Student: The target is a carrier domain-containing protein from Streptomyces.

Its sequence is: MKDSETFDAVKGFIEENVLKGQGAVESDTPLLEWGILDSLSVARLGAFIEKRYGVVMPGDAPLAEKFHSLDSVVTFVGELRVAG

The starting minibinder is: GRREVEEAAARARRALDAEAPLPEIRRLLKRYIDAMLARARADATPRYYQSLKPELGPVVDVIDNDDPDLREFKLLFRGLNVAATMLVRHIANN

Here is the predicted structure of the unmutated complex.
Amino acid sequence: MKDSETFDAVKGFIEENVLKGQGAVESDTPLLEWGILDSLSVARLGAFIEKRYGVVMPGDAPLAEKFHSLDSVVTFVGELRVAG
Amino acid sequence: GRREVEEAAARARRALDAEAPLPEIRRLLKRYIDAMLARARADATPRYYQSLKPELGPVVDVIDNDDPDLREFKLLFRGLNVAATMLVRHIANN
Repeated sequence: MKDSETFDAVKGFIEENVLKGQGAVESDTPLLEWGILDSLSVARLGAFIEKRYGVVMPGDAPLAEKFHSLDSVVTFVGELRVAG
Repeated sequence: GRREVEEAAARARRALDAEAPLPEIRRLLKRYIDAMLARARADATPRYYQSLKPELGPVVDVIDNDDPDLREFKLLFRGLNVAATMLVRHIANN
């Protein structure tokens, strides 16, 4: 089950830290294909997730697959929390 | 080419896993970035190549100016792996 807290936290992180208040993302916005997340923001989003949820992201995590949309990020956080 | 990007990624991965000295990790990540840019210049569309350079600029700035620790380098490497994957997908589709 997707957690609305996680959705809001990740959305807020992207809008504040990546978009700098200059736009919004929705559940299906193509974060990678539209260039919203670049290589640095992928790294920082990963760090945010690890710290906020106390999870360890595997070094080989397929982030091109997992970070393609806000929904996929939320699903991935859920997977990491269950595994941990 | 493809081989150079894959070799650069593998060398960076091994150095990170071995917890190599930070200057070595920095050098290897910069080589990985350079290999991606060279591949994009050779094989991607000109528009994609021109967008990739500024996309990677913020990572280069962190590597050069912020003295990342080992954990930060691991995070940057994961971001670079996404960029490399997106480059491969672009070349395959164009």

All structures and binding effects discussed here are computed, not measured.

The first step is M86K. On the binder's helix 4, M86 rests against target L32 and E33. What does lysine do there?

Tutor: It ranks lower than the start, which remains our baseline, the best design so far. K86 only grazes target L32 and L37, and the E33 contact is gone. A charged tip probably suits this leucine surface less well than methionine does.

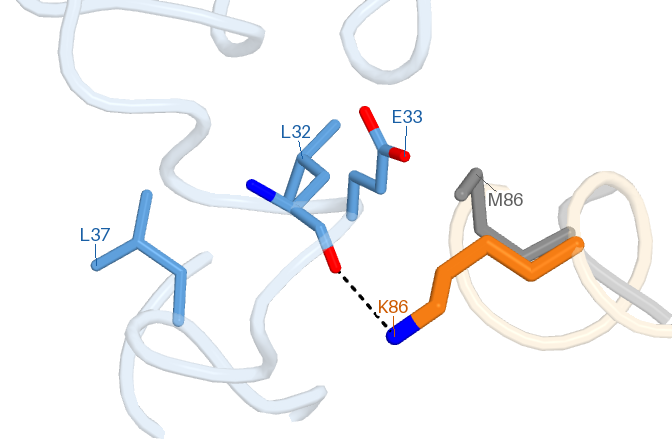
M86K beside target L32, E33 and L37, with the old side chain gray, the new one orange and target residues blue. Throughout, dashed lines are the polar contacts of just the one model drawn; the description keeps to bonds found in a majority of the models.

Student: On binder helix 3, E55 lies against target D38. What about E55L?

Tutor: That replacement is expected to hurt. L55 still meets D38, and the backbone of binder G79 gains a hydrogen bond to target S39. Removing one of two neighboring negative charges sounds attractive, but this polar spot may be a poor home for leucine.

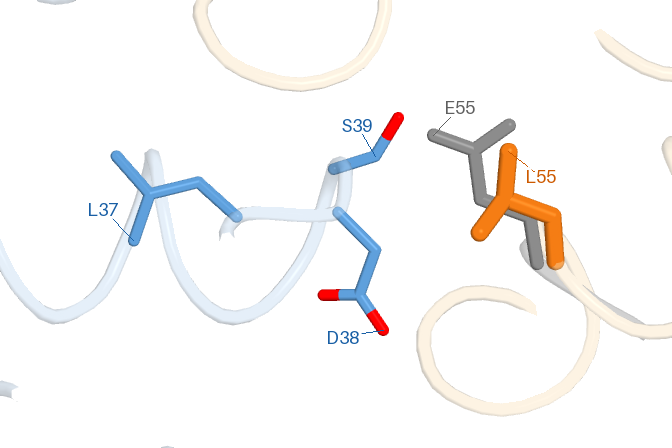
E55L with target L37, D38 and S39.

Student: Binder A83, on helix 4, just brushes target S39. How does A83H fare?

Tutor: It ranks far lower, and no reliable bound arrangement emerges. The likely trouble is fitting a ring where only a methyl group sat.

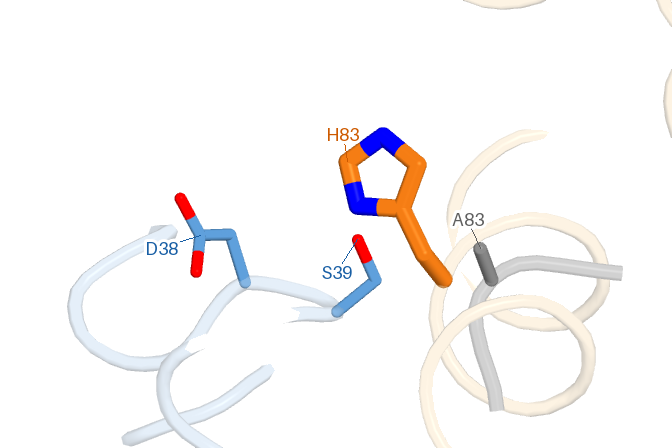
A83H near target D38 and S39.

Student: A turn away, binder G79 lightly touches target S39 and V42. What happens with G79M?

Tutor: It is predicted to be strongly deleterious. The binder cannot be placed with confidence, perhaps because the helix runs too close to the target here to admit a long side chain.

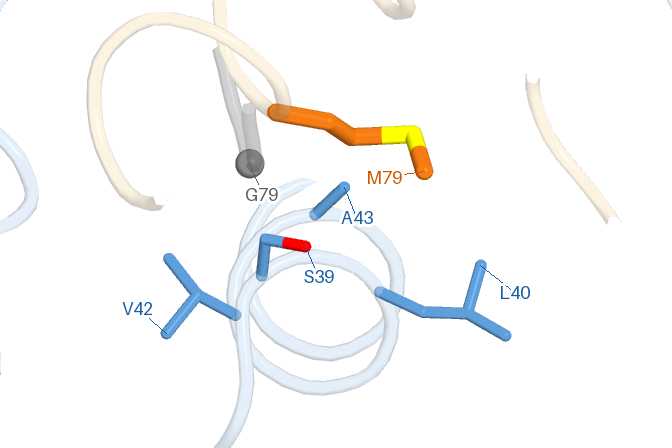
G79M with target S39, L40, V42 and A43.

Student: Its neighbor L80 makes only glancing contact with target S39. And L80V?

Tutor: That ranks far below the baseline, with no dependable model of the complex. So faint a contact doesn't explain it. Leucine may support the binder's own fold, and valine is shorter and less comfortable in helices.

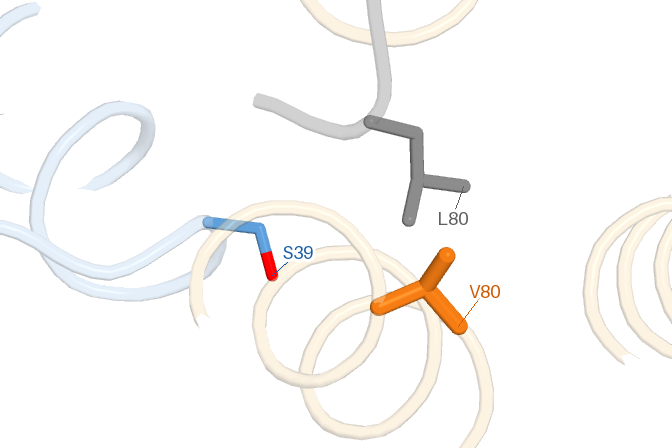
L80V overlaid on the earlier design's pose, with target S39.

Student: Back at binder G79, close to target S39 and V42, what does G79N give?

Tutor: It is expected to hurt badly, and the binding arrangement is again uncertain. Since polar asparagine and nonpolar methionine fare alike, size seems the likelier cause.

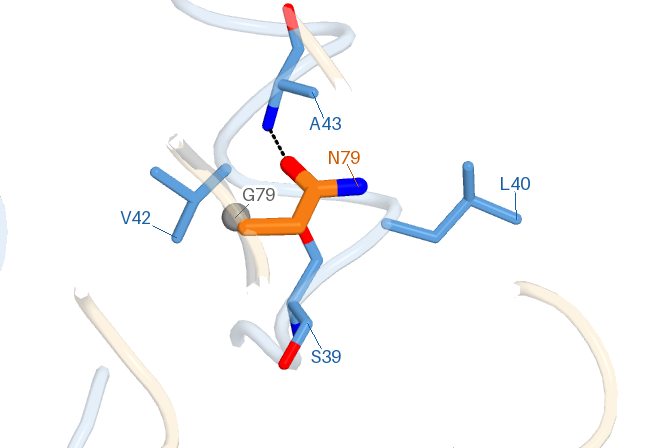
G79N with target S39, L40, V42 and A43.

Student: And G79A, at that same glycine skimming target S39 and V42?

Tutor: It is predicted to be neutral, so the baseline keeps glycine. A79 nestles against target S39, V42 and A43. Binder E55 gains hydrogen bonds to the side chain and backbone of S39, and binder L75 meets target G46, but binder V82 loses target V42. A methyl group apparently fits, without a net advantage.

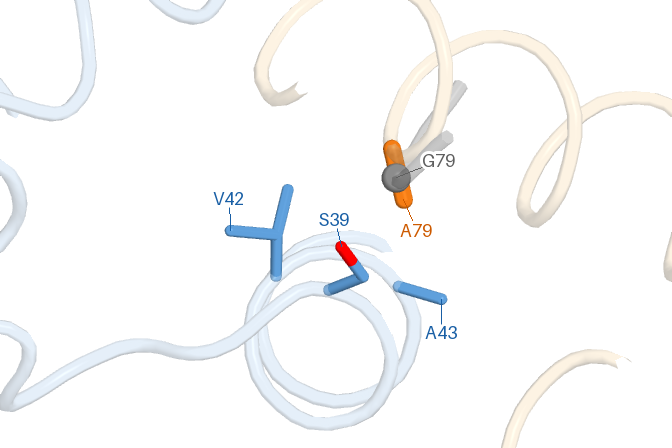
G79A with target S39, V42 and A43.

Student: Binder L76, also on helix 4, sits at the edge of target L40 and A43. What follows from L76G?

Tutor: The design ranks much lower and has no trustworthy placement on the target. Glycine removes nonpolar bulk and loosens helices, so it may undermine the structure that presents the binding face.

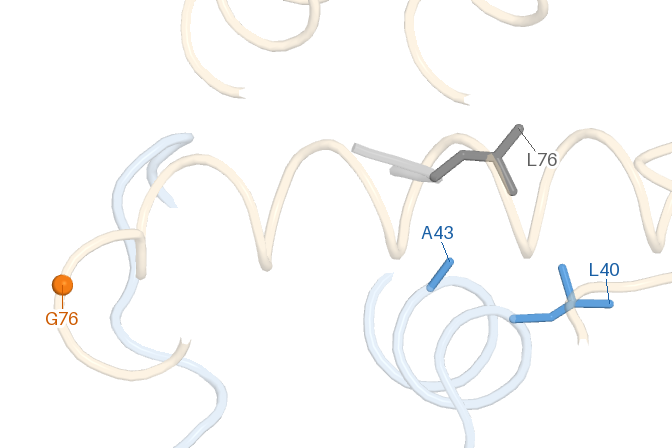
L76G overlaid on the earlier design's pose, with target L40 and A43.

Student: Returning to binder M86, against target L32 and E33, how about M86H?

Tutor: Histidine is predicted to be highly deleterious. It keeps L32 but loses E33, while binder E55 gains a hydrogen bond to target S39 and binder L75 reaches target A43. Together with lysine, this suggests that position 86 prefers a flexible, nonpolar side chain.

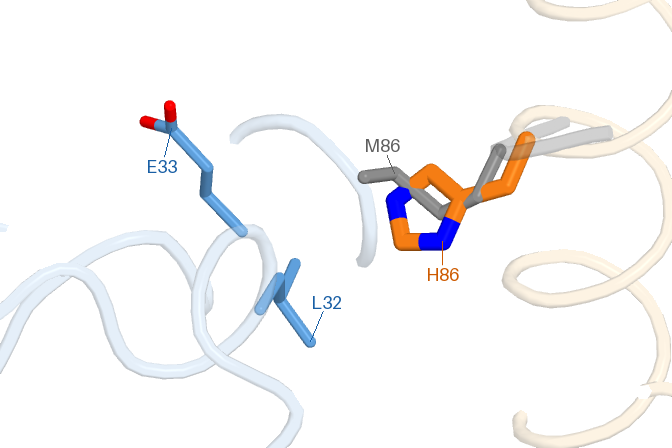
M86H beside target L32 and E33.

Student: On helix 3, binder L56 scarcely reaches target S39. What does L56Y do?

Tutor: It is expected to hurt greatly, leaving no convincing bound model. Tyrosine's larger ring might crowd either the interface or the binder's own helices.

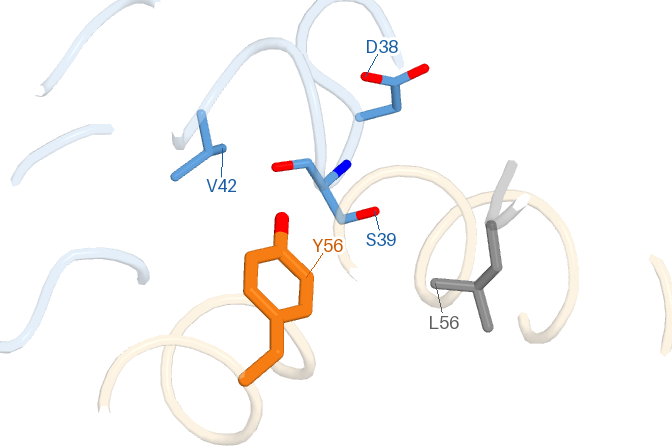
L56Y overlaid on the earlier design's pose, with target D38, S39 and V42.

Student: Binder R89, late in helix 4, grazes target A64. How does R89I compare?

Tutor: It ranks lower. I89 has no consistent contact with the target, and binder M86 loses target E33. Arginine may help position this end of the helix, an indirect role that isoleucine might not fill.

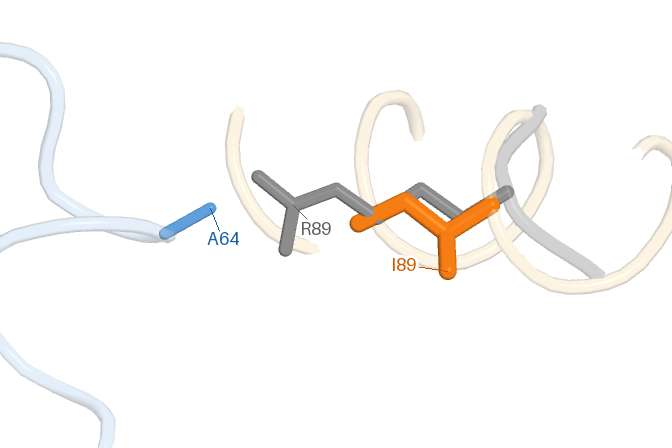
R89I with target A64.

Student: What about L80Y, at the binder leucine that brushes target S39?

Tutor: That is predicted to be severely deleterious, and the complex cannot be modelled confidently. With both smaller valine and larger tyrosine disfavored, the position seems to need leucine's particular shape.

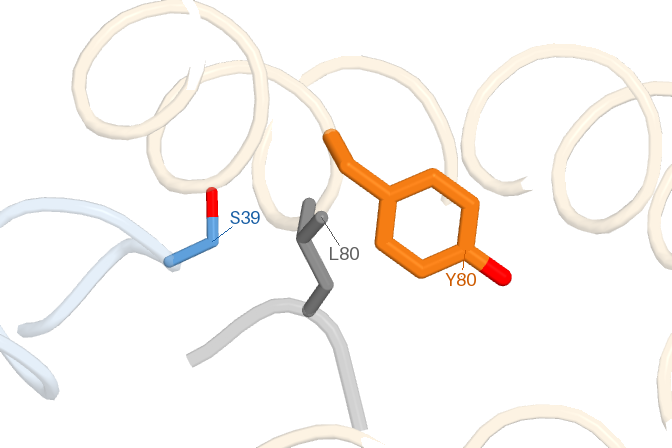
L80Y overlaid on the earlier design's pose, with target S39.

Student: Binder F77, on helix 4, has no lasting contact with the target. What comes of F77H?

Tutor: It ranks higher and becomes the baseline. H77 makes no regular target contact either, although binder E55 gains a hydrogen bond to the backbone of target S39. That bond also appeared with the neutral G79A, so contacts alone don't explain the gain.

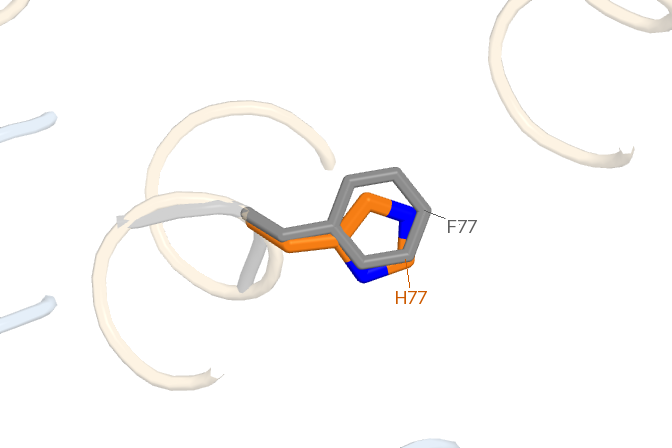
F77H, with no target residue near enough to draw.

Student: Then H77T, replacing that histidine, which stays clear of the target?

Tutor: It ranks about level, so H77 stays. Threonine likewise forms no persistent target contact. Perhaps this position simply favors something smaller or more polar than phenylalanine.

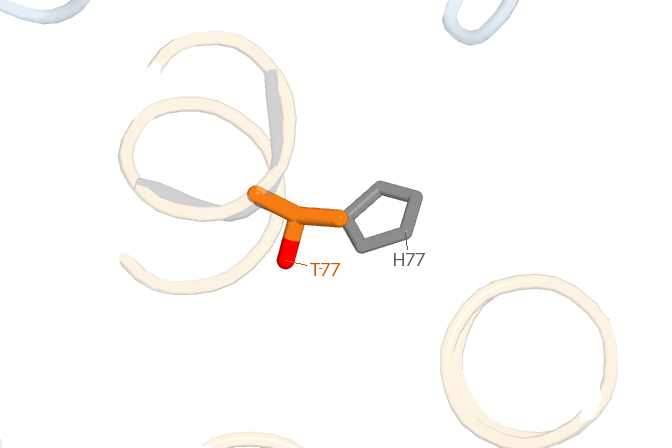
H77T, with no target residue within drawing distance.

Student: Binder P58, in helix 3, leans on target L40. What is the effect of P58R?

Tutor: It is predicted to be strongly beneficial, and it joins H77 in the baseline. R58 trades the L40 contact for a salt bridge with target D38. Binder L75 gains target G46, while binder V59 loses target S39. Binder R78 gives up its salt bridge with target E50 and gains a hydrogen bond to the backbone of the target's own P58.

Arginine plausibly offsets the negative charge where binder E55 meets target D38, and removing proline may also steady the helix. This step cannot separate the two effects.

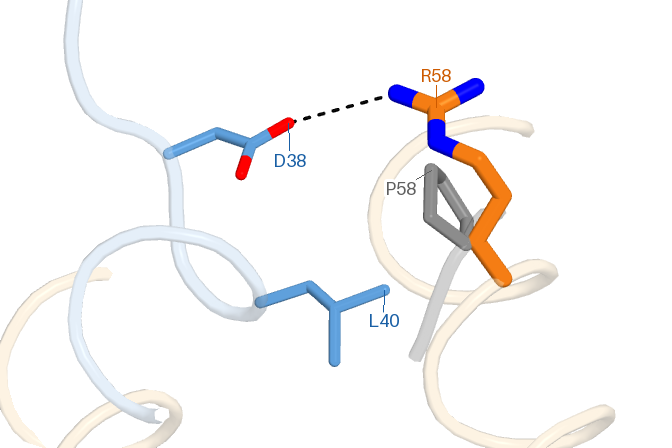
P58R with target D38 and L40.

Student: On helix 4, binder R78 now hydrogen bonds to the backbones of target M57 and P58 and lies against target M57 and L63. What about R78A?

Tutor: It is expected to help, and it is carried into the baseline. A78 only skims L63, while binder R71 picks up a hydrogen bond to the M57 backbone. The long R78, already without its salt bridge, may have cost more to accommodate than it returned, particularly if R71 can do part of its job.

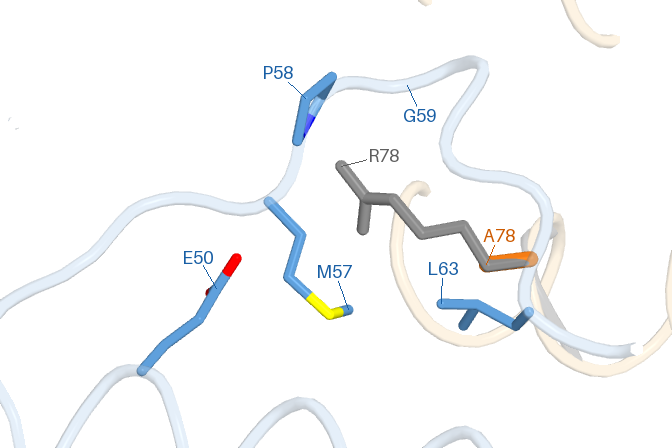
R78A with target E50, M57, P58, G59 and L63.

Student: Which design ranks highest overall?

Tutor: The one carrying P58R/F77H/R78A. It ranks far higher than the start, and its interface is predicted with confidence.

Its sequence is: GRREVEEAAARARRALDAEAPLPEIRRLLKRYIDAMLARARADATPRYYQSLKPELGRVVDVIDNDDPDLREFKLLHAGLNVAATMLVRHIANN

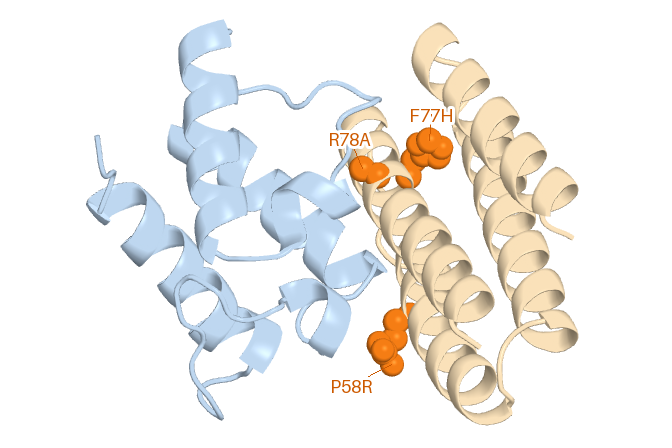
The whole final complex, with the target pale blue, the binder pale orange and the side chains changed by P58R/F77H/R78A as orange spheres.

Student: So what does this target want from a binder?

Tutor: The predictions favor a mostly nonpolar face on helix 4. Binder V82 sits among target L32, V42, L63 and A64, and binder L75 covers target A43, G46 and A47. Binder T85 meets target A64, and binder M86 meets target L32 and E33, where methionine outranks lysine and histidine. From helix 3, V62 adds contact with target L40.

Around that face they favor polar partners: binder R58 pairing with target D38, binder E55 hydrogen bonding to target S39, and binder R71 engaging target E50 and the M57 backbone. From helix 1, R13 rests against target D60.

Elsewhere on the binder, they favor glycine or alanine at 79, alanine at 83, histidine or threonine at 77, and alanine at 78, at least alongside R58 and H77. They disfavor bulk at 79 and 83, and nonpolar replacements such as E55L and R89I. They also favor keeping the leucines at 56, 76 and 80, which hardly touch the target, yet where every replacement tried ranks far lower.